The target is a DUF3253 domain-containing protein from Lecanorineae.

Target sequence: MAEAEFHHRDVLRPHLDRLLSSRDYPKTICPSEVPRALTAAELRACGASDWRSLMPAVRDILWNMREKGEVEILQKGSLVPQGIDLGDVKGPIRARKVSSARS

Starting antibody Fv, numbered sequentially along each chain: VH: EVQLVESGAEVKKPGASVKVSCKASGYKFIYYGIHWVRQAPGQRLEWMGWIGRYTGDTKYSQKFQDRVTITRDTSASTAYMELSSLRSEDTAIYYCARMKPGKLYRSELTSGDYLDYWGQGTLVTVSS VL: QSALTQPASVSGSPGQSITISCTGTSSDVGSLDSVSWFQQHPGKAPKLMLYDVSKRASGVSSRFSGSKSGNTASLTISGLQAEDEADYYCSSEAEPFVEVFGGGTKLTVL

Folding the sequences together gives this model.
Amino acid sequence: MAEAEFHHRDVLRPHLDRLLSSRDYPKTICPSEVPRALTAAELRACGASDWRSLMPAVRDILWNMREKGEVEILQKGSLVPQGIDLGDVKGPIRARKVSSARS
Amino acid sequence: EVQLVESGAEVKKPGASVKVSCKASGYKFIYYGIHWVRQAPGQRLEWMGWIGRYTGDTKYSQKFQDRVTITRDTSASTAYMELSSLRSEDTAIYYCARMKPGKLYRSELTSGDYLDYWGQGTLVTVSS
Amino acid sequence: QSALTQPASVSGSPGQSITISCTGTSSDVGSLDSVSWFQQHPGKAPKLMLYDVSKRASGVSSRFSGSKSGNTASLTISGLQAEDEADYYCSSEAEPFVEVFGGGTKLTVL
């Protein structure tokens, strides 16, 4: 019998979507804005004692969205090249929605 | 069936360390936190620490903070509690307990967390 | 740093009702929103009886009930039976993920 399990990405994703949508292209967000937007109840439901503990989860979500063509990930103002794995990206990143005007 | 099976009894000398294991079965290990609670003979239950679902965050009782380390091996569905610099006062039964997380609705908790299943306990005896 | 106070012992005769109290040492009523109660027979691990103040764990008799008023939670056992003789512990969260236990109450069935 499967138990209904609350998954931490179900809490993070609505905040991420809202933050991404709040910035007009080409503006970006810092990924840390996402877990810092959680309420105390939401943070607790994710099993986290500190918002920083959810940074790996936020990065994973962004990378999956990038693979689907939904977001762009940047470092120092430049797009992270395609084919670079998340584990190989060093230093701070920024994220933004892909512009709908691009084809 | 949910089970938490702890490692066998240990006899230790003062100054040594002990590492107790807690193997979980019957559920998805990463979805639940684990608490460690000890009970000296004839004494009350005493909370030692916690390791969190998903994140593996830890919190420790101030009393044990300098001597306890709680870890896990998610591929083995096993949690561990290591207590160092043992003294005779550390003679106790050490329990692991699974924490069922509270329910979240519209950004608010509608139920609390609770310890629903316990291991059988591991007796650690510290004697000179 | 909340602490939970329980009476050291209570006793009752078969068929009677008894109540075990669990009192917080602060005015932080929020720390009692998730009170749990555990039964422990000699040589056994604790068993969850109640959670969230009044909700019974699976398979627990309806003779066990819980309530809260102010800084005090209560466990009531009605229709007392010999098998109810055990130690009883309350617990609550002092902070997220931090549990605190009461000192325990020995229930004797006479």
């Amino acid at each position: 019998m499967a138990e209904a399990e609350f998954h931490h990405r179900d809490v993070l994703r609505p905040h991420l979507d809202r933050l991404l949508s709040s910035r007009d292209y080409p503006k970006t967000i810092c990924p840390s804005e996402v877990p810092r937007a959680l309420t105390a109840a939401e943070l607790r439901a994710c099993g986290a004692s500190d918002w920083r503990s959810l940074m790996p989860a936020v990065r994973d979500i962004l990378w999956n969205m990038r693979e689907k063509g939904e977001v762009e990930i940047l470092q120092k103002g430049s797009l992270v090249p395609q084919g670079i794995d998340l584990g190989d990206v060093k230093g701070p990143i920024r994220a933004r929605k892909v512009s709908s005007a691009r084809s | 069936e949910v089970q938490l099976v702890e490692s066998g009894a240990e006899v230790k000398k003062p100054g040594a360390s002990v590492k107790v294991s807690c193997k979980a079965s019957g559920y998805k290990f990463i979805y639940y936190g684990i608490h460690w609670v000890r009970q000296a003979p004839g004494q009350r239950l005493e909370w030692m620490g916690w390791i969190g679902r998903y994140t593996g965050d830890t919190k420790y009782s101030q009393k044990f903070q300098d001597r306890v380390t709680i870890t896990r091996d998610t591929s083995a569905s096993t949690a561990y509690m290591e207590l160092s610099s043992l003294r005779s006062e550390d003679t106790a039964i050490y329990y692991c307990a699974r924490m069922k997380p509270g329910k979240l609705y519209r950004s608010e908790l509608t139920s609390g967390d609770y310890l629903d299943y316990w291991g059988q306990g591991t007796l650690v005896t510290v004697s000179s | 740093q909340s602490a939970l106070t329980q009476p050291a012992s209570v006793s009752g005769s078969p068929g009677q009702s008894i109540t075990i109290s669990c009192t917080g040492t602060s005015s932080d009523v929020g720390s009692l929103d998730s009170v749990s109660w555990f039964q422990q027979h000699p040589g056994k691990a604790p068993k969850l009886m109640l959670y969230d103040v009044s909700k019974r764990a699976s398979g627990v008799s309806s003779r066990f009930s819980g309530s809260k008023s102010g800084n005090t939670a209560s466990l009531t056992i009605s229709g007392l039976q010999a098998e109810d003789e055990a130690d009883y512990y309350c617990s609550s969260e002092a902070e997220p993920f931090v549990e605190v236990f009461g000192g325990g109450t020995k229930l004797t069935v006479l």

All structures and binding outcomes are predictions from modeled complexes, not measurements.

## Mutant 1

Swapped into the starting design, heavy-chain M99->E + R106->L leaves predicted binding about the same. Neither position touches the target steadily before or after, which probably explains why such different side chains are tolerated. The starting sequence remains the working design.

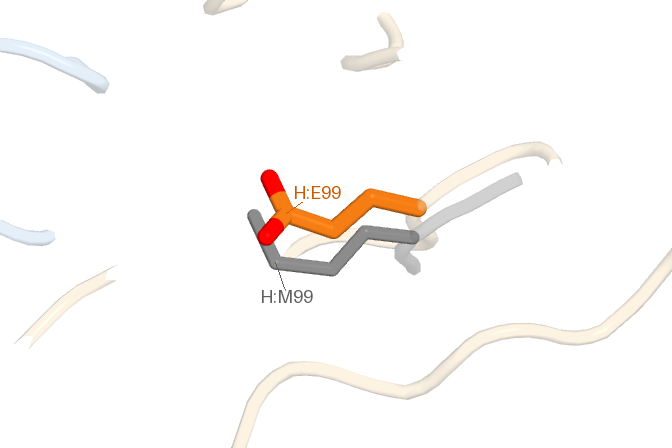
Heavy-chain M99->E, old side chain gray and new orange, with no target residues (blue in other close-ups) near enough to draw. Here and below, any dashes link polar atoms that lie close in one sampled model; the text counts only contacts that most of the models share.

## Mutant 2

Heavy-chain Y54->F + D113->E versus the working design: the predicted advantage goes to the mutant. Position 54 gives up a hydrogen bond to the target's F6 backbone, keeps packing against H7 and H8, and adds C46, suggesting that this site suits a nonpolar ring. The longer acid at 113 retains the salt bridge to target R44. Both replacements are carried forward.

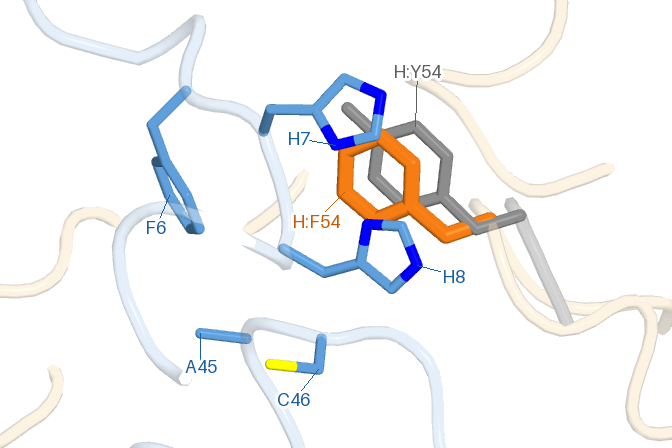
Heavy-chain Y54->F beside target F6, H7, H8 and C46.

## Mutant 3

It seems that heavy-chain F54->A + light-chain F97->Y is very unfavorable to predicted binding. Alanine keeps only target H8, losing H7 and C46, and heavy-chain W50 and T55 lose target G47. Tyrosine preserves the packing at 97 and adds hydrogen bonds, so the missing ring at 54 is the likelier cause.

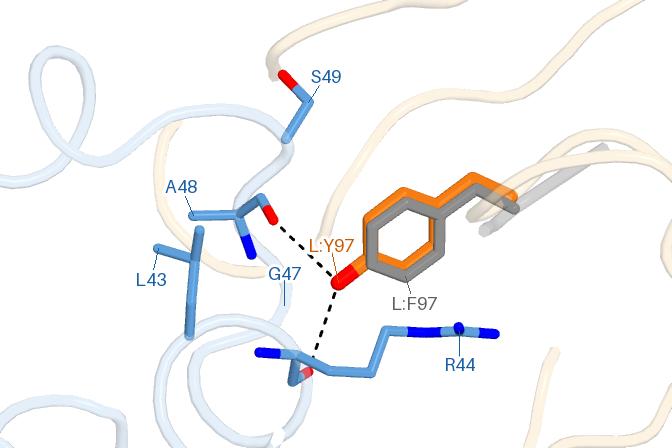
Light-chain F97->Y beside target R44, G47, A48 and S49.

## Mutant 4

In the working design, heavy-chain D57->E + S107->V + light-chain F97->I impairs predicted binding. Glutamate gains contacts around target S49, but valine cannot make serine's hydrogen bond to target E42. Isoleucine keeps target R44 while losing G47, A48 and S49. The losses apparently outweigh the gains.

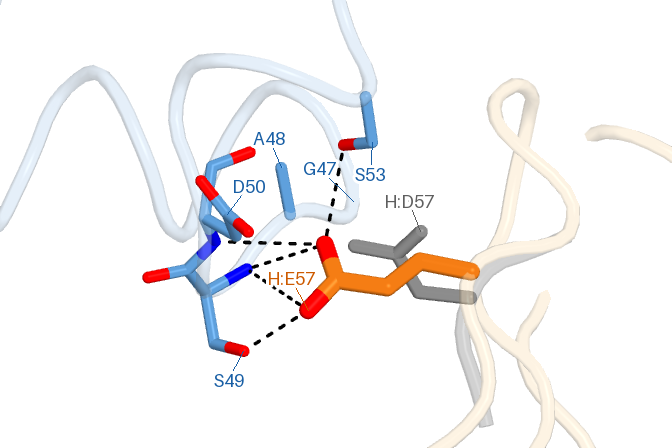
Heavy-chain D57->E beside target S49, D50 and S53.

## Mutant 5

Heavy-chain F54->I + light-chain F97->S versus the working design: a large predicted advantage to the working design. The rings that lay against target H7, H8 and C46 and around target R44 are both gone. The mutant cannot be placed reliably, so its contacts are unknown.

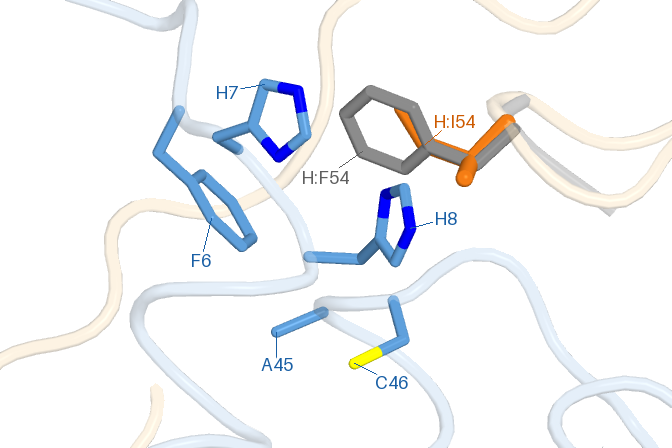
Heavy-chain F54->I with target H7, H8 and C46.

## Mutant 6

Heavy-chain Y31->L + L104->Y + light-chain F97->R appears very unfavorable to predicted binding. All three original residues pack against the target, and no trustworthy pose emerges without them. Arginine near target R44 might be repelled, but the three effects cannot be separated.

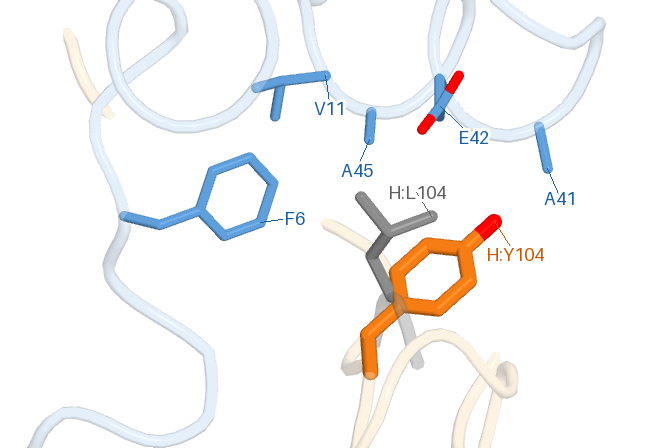
Heavy-chain L104->Y laid onto the earlier pose, with target F6, A41, E42 and A45.

## Mutant 7

Swapped into the working design, heavy-chain G102->P + L104->Y + light-chain E99->W boosts predicted binding, and all three replacements are kept. The pose shifts. Leucine 104 lay against target F6, A41, E42 and A45, whereas tyrosine covers F6, D10 and V11 and hydrogen bonds to the D10 backbone. A ring tipped with a hydroxyl can do both jobs.

Proline reaches target A45 where glycine made no steady contact, and heavy-chain K100 gains a salt bridge to target E5. Light-chain 99 still has no steady contact. The result suggests that Y104 alone does not explain mutant 6.

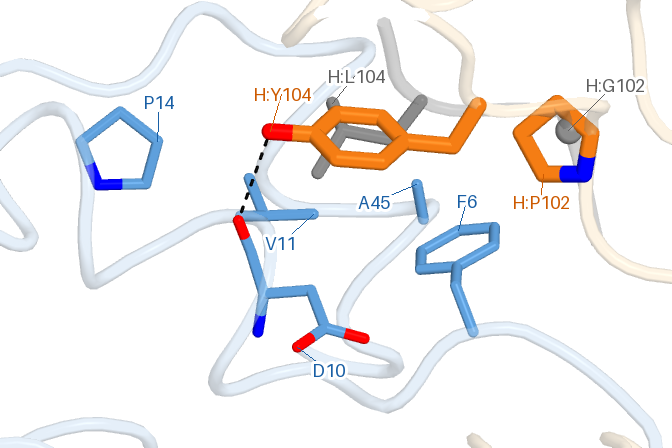
Heavy-chain G102->P + L104->Y with target F6, D10, V11 and A45, the old binder laid onto the new pose.

## Mutant 8

Heavy-chain F54->Y + Y104->L + E113->D versus the working design: the predicted advantage stays with the working design. These reversions preserve their packing and the salt bridge to target R44, but leucine cannot hydrogen bond to target D10. Heavy-chain K100 also loses target E5. Either loss may contribute.

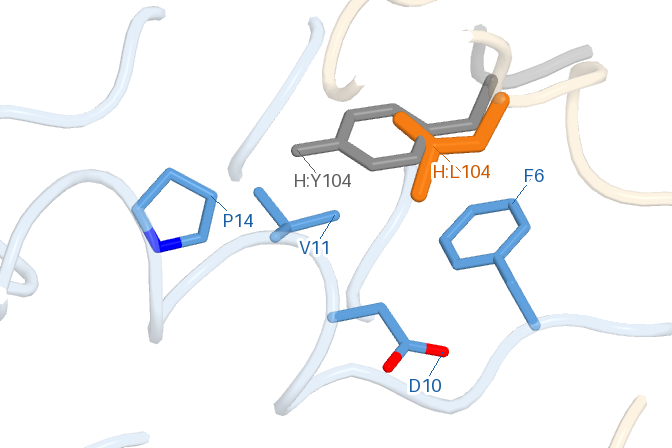
Heavy-chain Y104->L beside target F6, D10 and V11.

## Mutant 9

It seems that heavy-chain Y32->I + light-chain F97->L is highly unfavorable to modeled binding. Isoleucine loses tyrosine's hydrogen bond and packing with target E5, while leucine keeps target R44 and S49 but loses L43. Branched side chains may lack the reach of these rings.

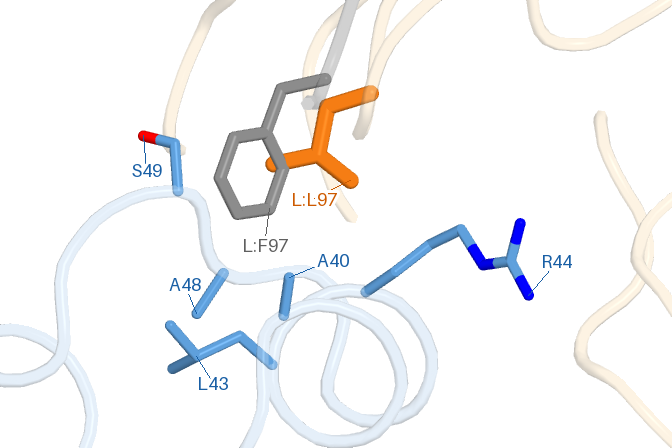
Light-chain F97->L beside target L43, R44 and S49.

## Mutant 10

Introducing heavy-chain Y31->A + T58->N + Y104->I sharply impairs predicted binding. Tyrosine 31 covered target E3, E5 and H7, while alanine only grazes E5. Isoleucine keeps the packing at 104 but loses the hydrogen bond to target D10. A new bond from the backbone at 58 to target S49 apparently cannot compensate.

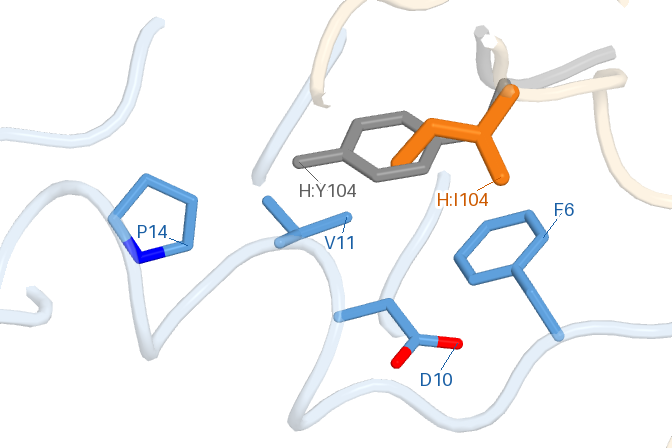
Heavy-chain Y104->I beside target F6, D10 and V11.

## Mutant 11

Heavy-chain W50->Y versus the working design: the working design has the predicted advantage. Tryptophan rests on target G47, while tyrosine makes no steady contact. The pose shifts, and heavy-chain T55 loses its hydrogen bond to the same glycine. The larger ring probably helps seat this target loop.

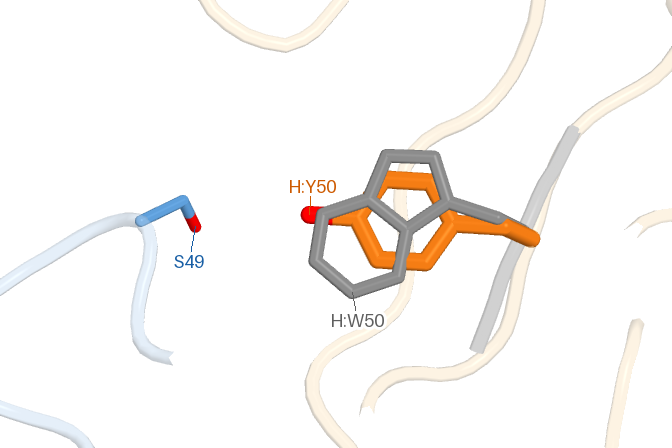
Heavy-chain W50->Y with target S49, the old binder laid onto the new pose.

## Mutant 12

Heavy-chain Y32->H + E113->K looks very unfavorable to predicted binding. The original residues bond to target E5 and R44, respectively, and the mutant has no reliable pose. Lysine facing arginine would turn attraction into repulsion, a plausible cause, although histidine may contribute.

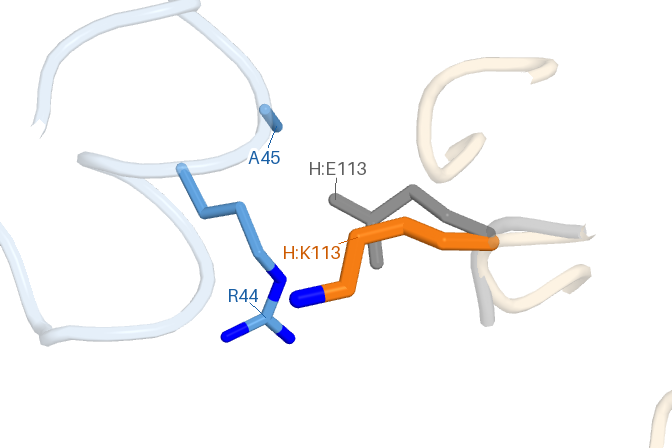
Heavy-chain E113->K laid onto the earlier pose, with target R44 and A45.

## Mutant 13

Swapped into the working design, heavy-chain K28->Q + F54->H + Y104->H greatly impairs predicted binding. Histidine 104 keeps target F6 but loses D10 and V11. Histidine 54 still meets target H7 and H8, though with a more polar ring, and position 28 loses only a glancing contact with target E3. The smaller footprint at 104 offers the most visible explanation.

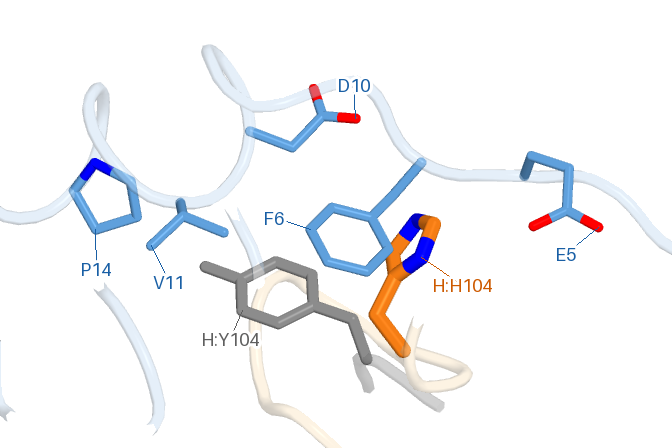
Heavy-chain Y104->H beside target F6, D10 and V11.

## Mutant 14

Heavy-chain F54->Y versus the working design: the prediction favors the working design. Both rings pack against target H7 and H8, so their own contacts do not explain the difference. The hydroxyl gains no target partner and may disturb its neighbors, since heavy-chain Y31 loses target E5 and H7. This single replacement isolates a preference for phenylalanine.

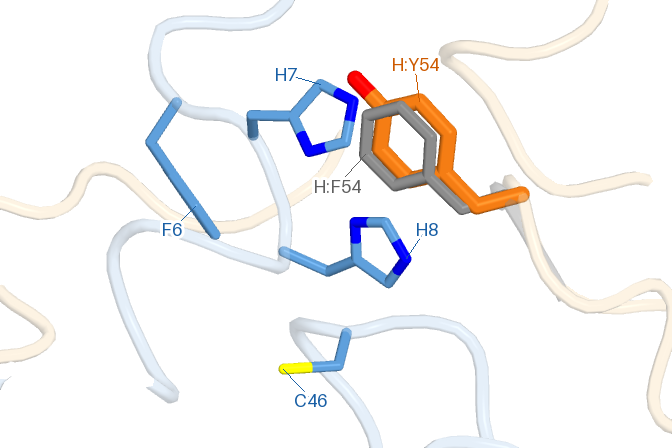
Heavy-chain F54->Y beside target H7 and H8.

## Mutant 15

It seems that light-chain E93->F, placed in the working design, is favorable to predicted binding, and it is kept. Phenylalanine gives up a salt bridge to target R44 but still packs against it. Light-chain P96 gains packing with target A40 and a backbone hydrogen bond to R44. With heavy-chain E113 already pairing with that arginine, an aromatic face may serve better than a second acid.

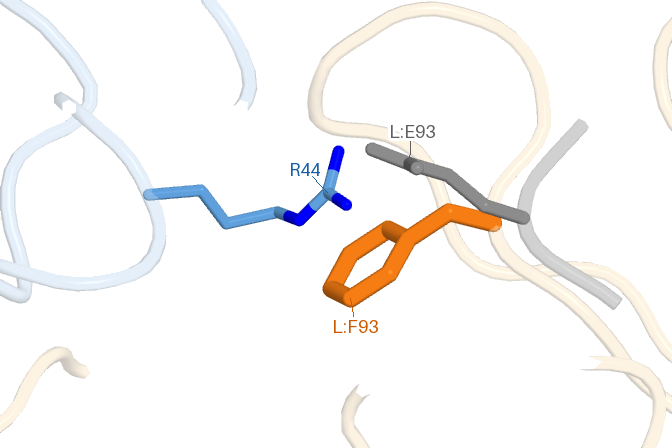
Light-chain E93->F beside target R44.

## Mutant 16

In the new working design, heavy-chain Y32->F + light-chain F97->I impairs predicted binding. Tyrosine 32 has no steady contact by now, and phenylalanine gains target A4. Isoleucine retains target L43, R44 and S49 but loses A40, again suggesting, without proving, a need for the ring at 97.

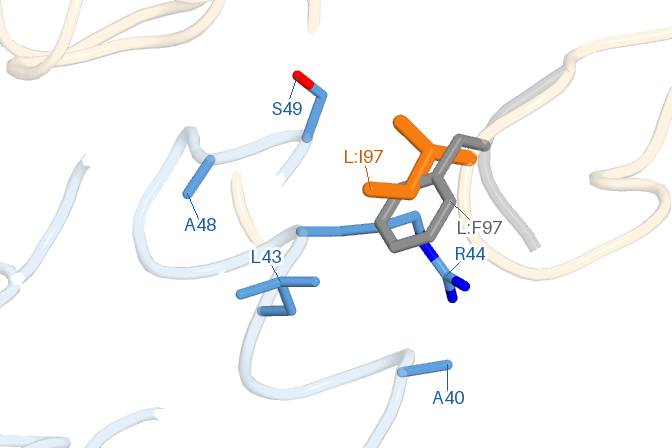
Light-chain F97->I beside target A40, L43, R44 and S49.

## Mutant 17

Heavy-chain P102->G + S107->G + light-chain G30->R versus the working design: roughly a predicted tie, so the replacements are not kept. Position 102 loses target A45, 107 loses a faint touch on target P14, and 30 has no steady contact either way. Proline's packing therefore seems dispensable, unless another replacement offsets its loss.

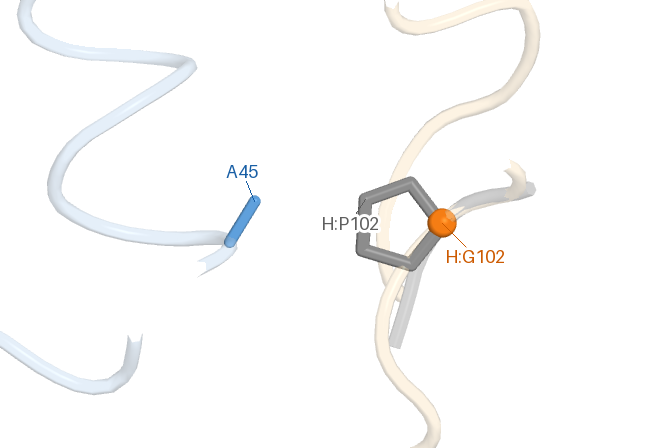
Heavy-chain P102->G beside target A45.

## What the target wants

The best design is mutant 15, predicted to bind far better than the start. It carries heavy-chain Y54->F + G102->P + L104->Y + D113->E and light-chain E93->F + E99->W.

Final sequence: VH: EVQLVESGAEVKKPGASVKVSCKASGYKFIYYGIHWVRQAPGQRLEWMGWIGRFTGDTKYSQKFQDRVTITRDTSASTAYMELSSLRSEDTAIYYCARMKPPKYYRSELTSGEYLDYWGQGTLVTVSS VL: QSALTQPASVSGSPGQSITISCTGTSSDVGSLDSVSWFQQHPGKAPKLMLYDVSKRASGVSSRFSGSKSGNTASLTISGLQAEDEADYYCSSFAEPFVWVFGGGTKLTVL

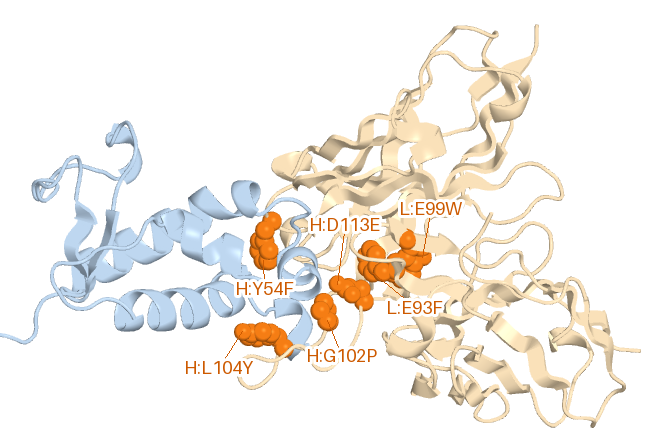
The final complex, with the target pale blue, the binder pale orange and the changed side chains as orange spheres.

The predictions favor aromatic packing supported by hydrogen bonds to the target's backbone. Near the target's N-terminus, they favor phenylalanine at heavy-chain 54 against H7 and H8, and tyrosine at heavy-chain 104 across F6, D10 and V11. Heavy-chain Y31 covers target E5, and heavy-chain R53, never varied, bonds to the target backbone at F6 and A45. The target loop from G47 to D50 is held by the large ring of heavy-chain W50 and the small polar T55 and D57. Around target R44, the preferred arrangement is one acid, heavy-chain E113, with the rings of light-chain F93 and F97.

The predictions argue most directly against tyrosine at heavy-chain 50 or 54. Combined replacements also suggest avoiding a positive charge beside target R44, and smaller or nonaromatic side chains at heavy-chain 31, 54 and 104 or light-chain 97.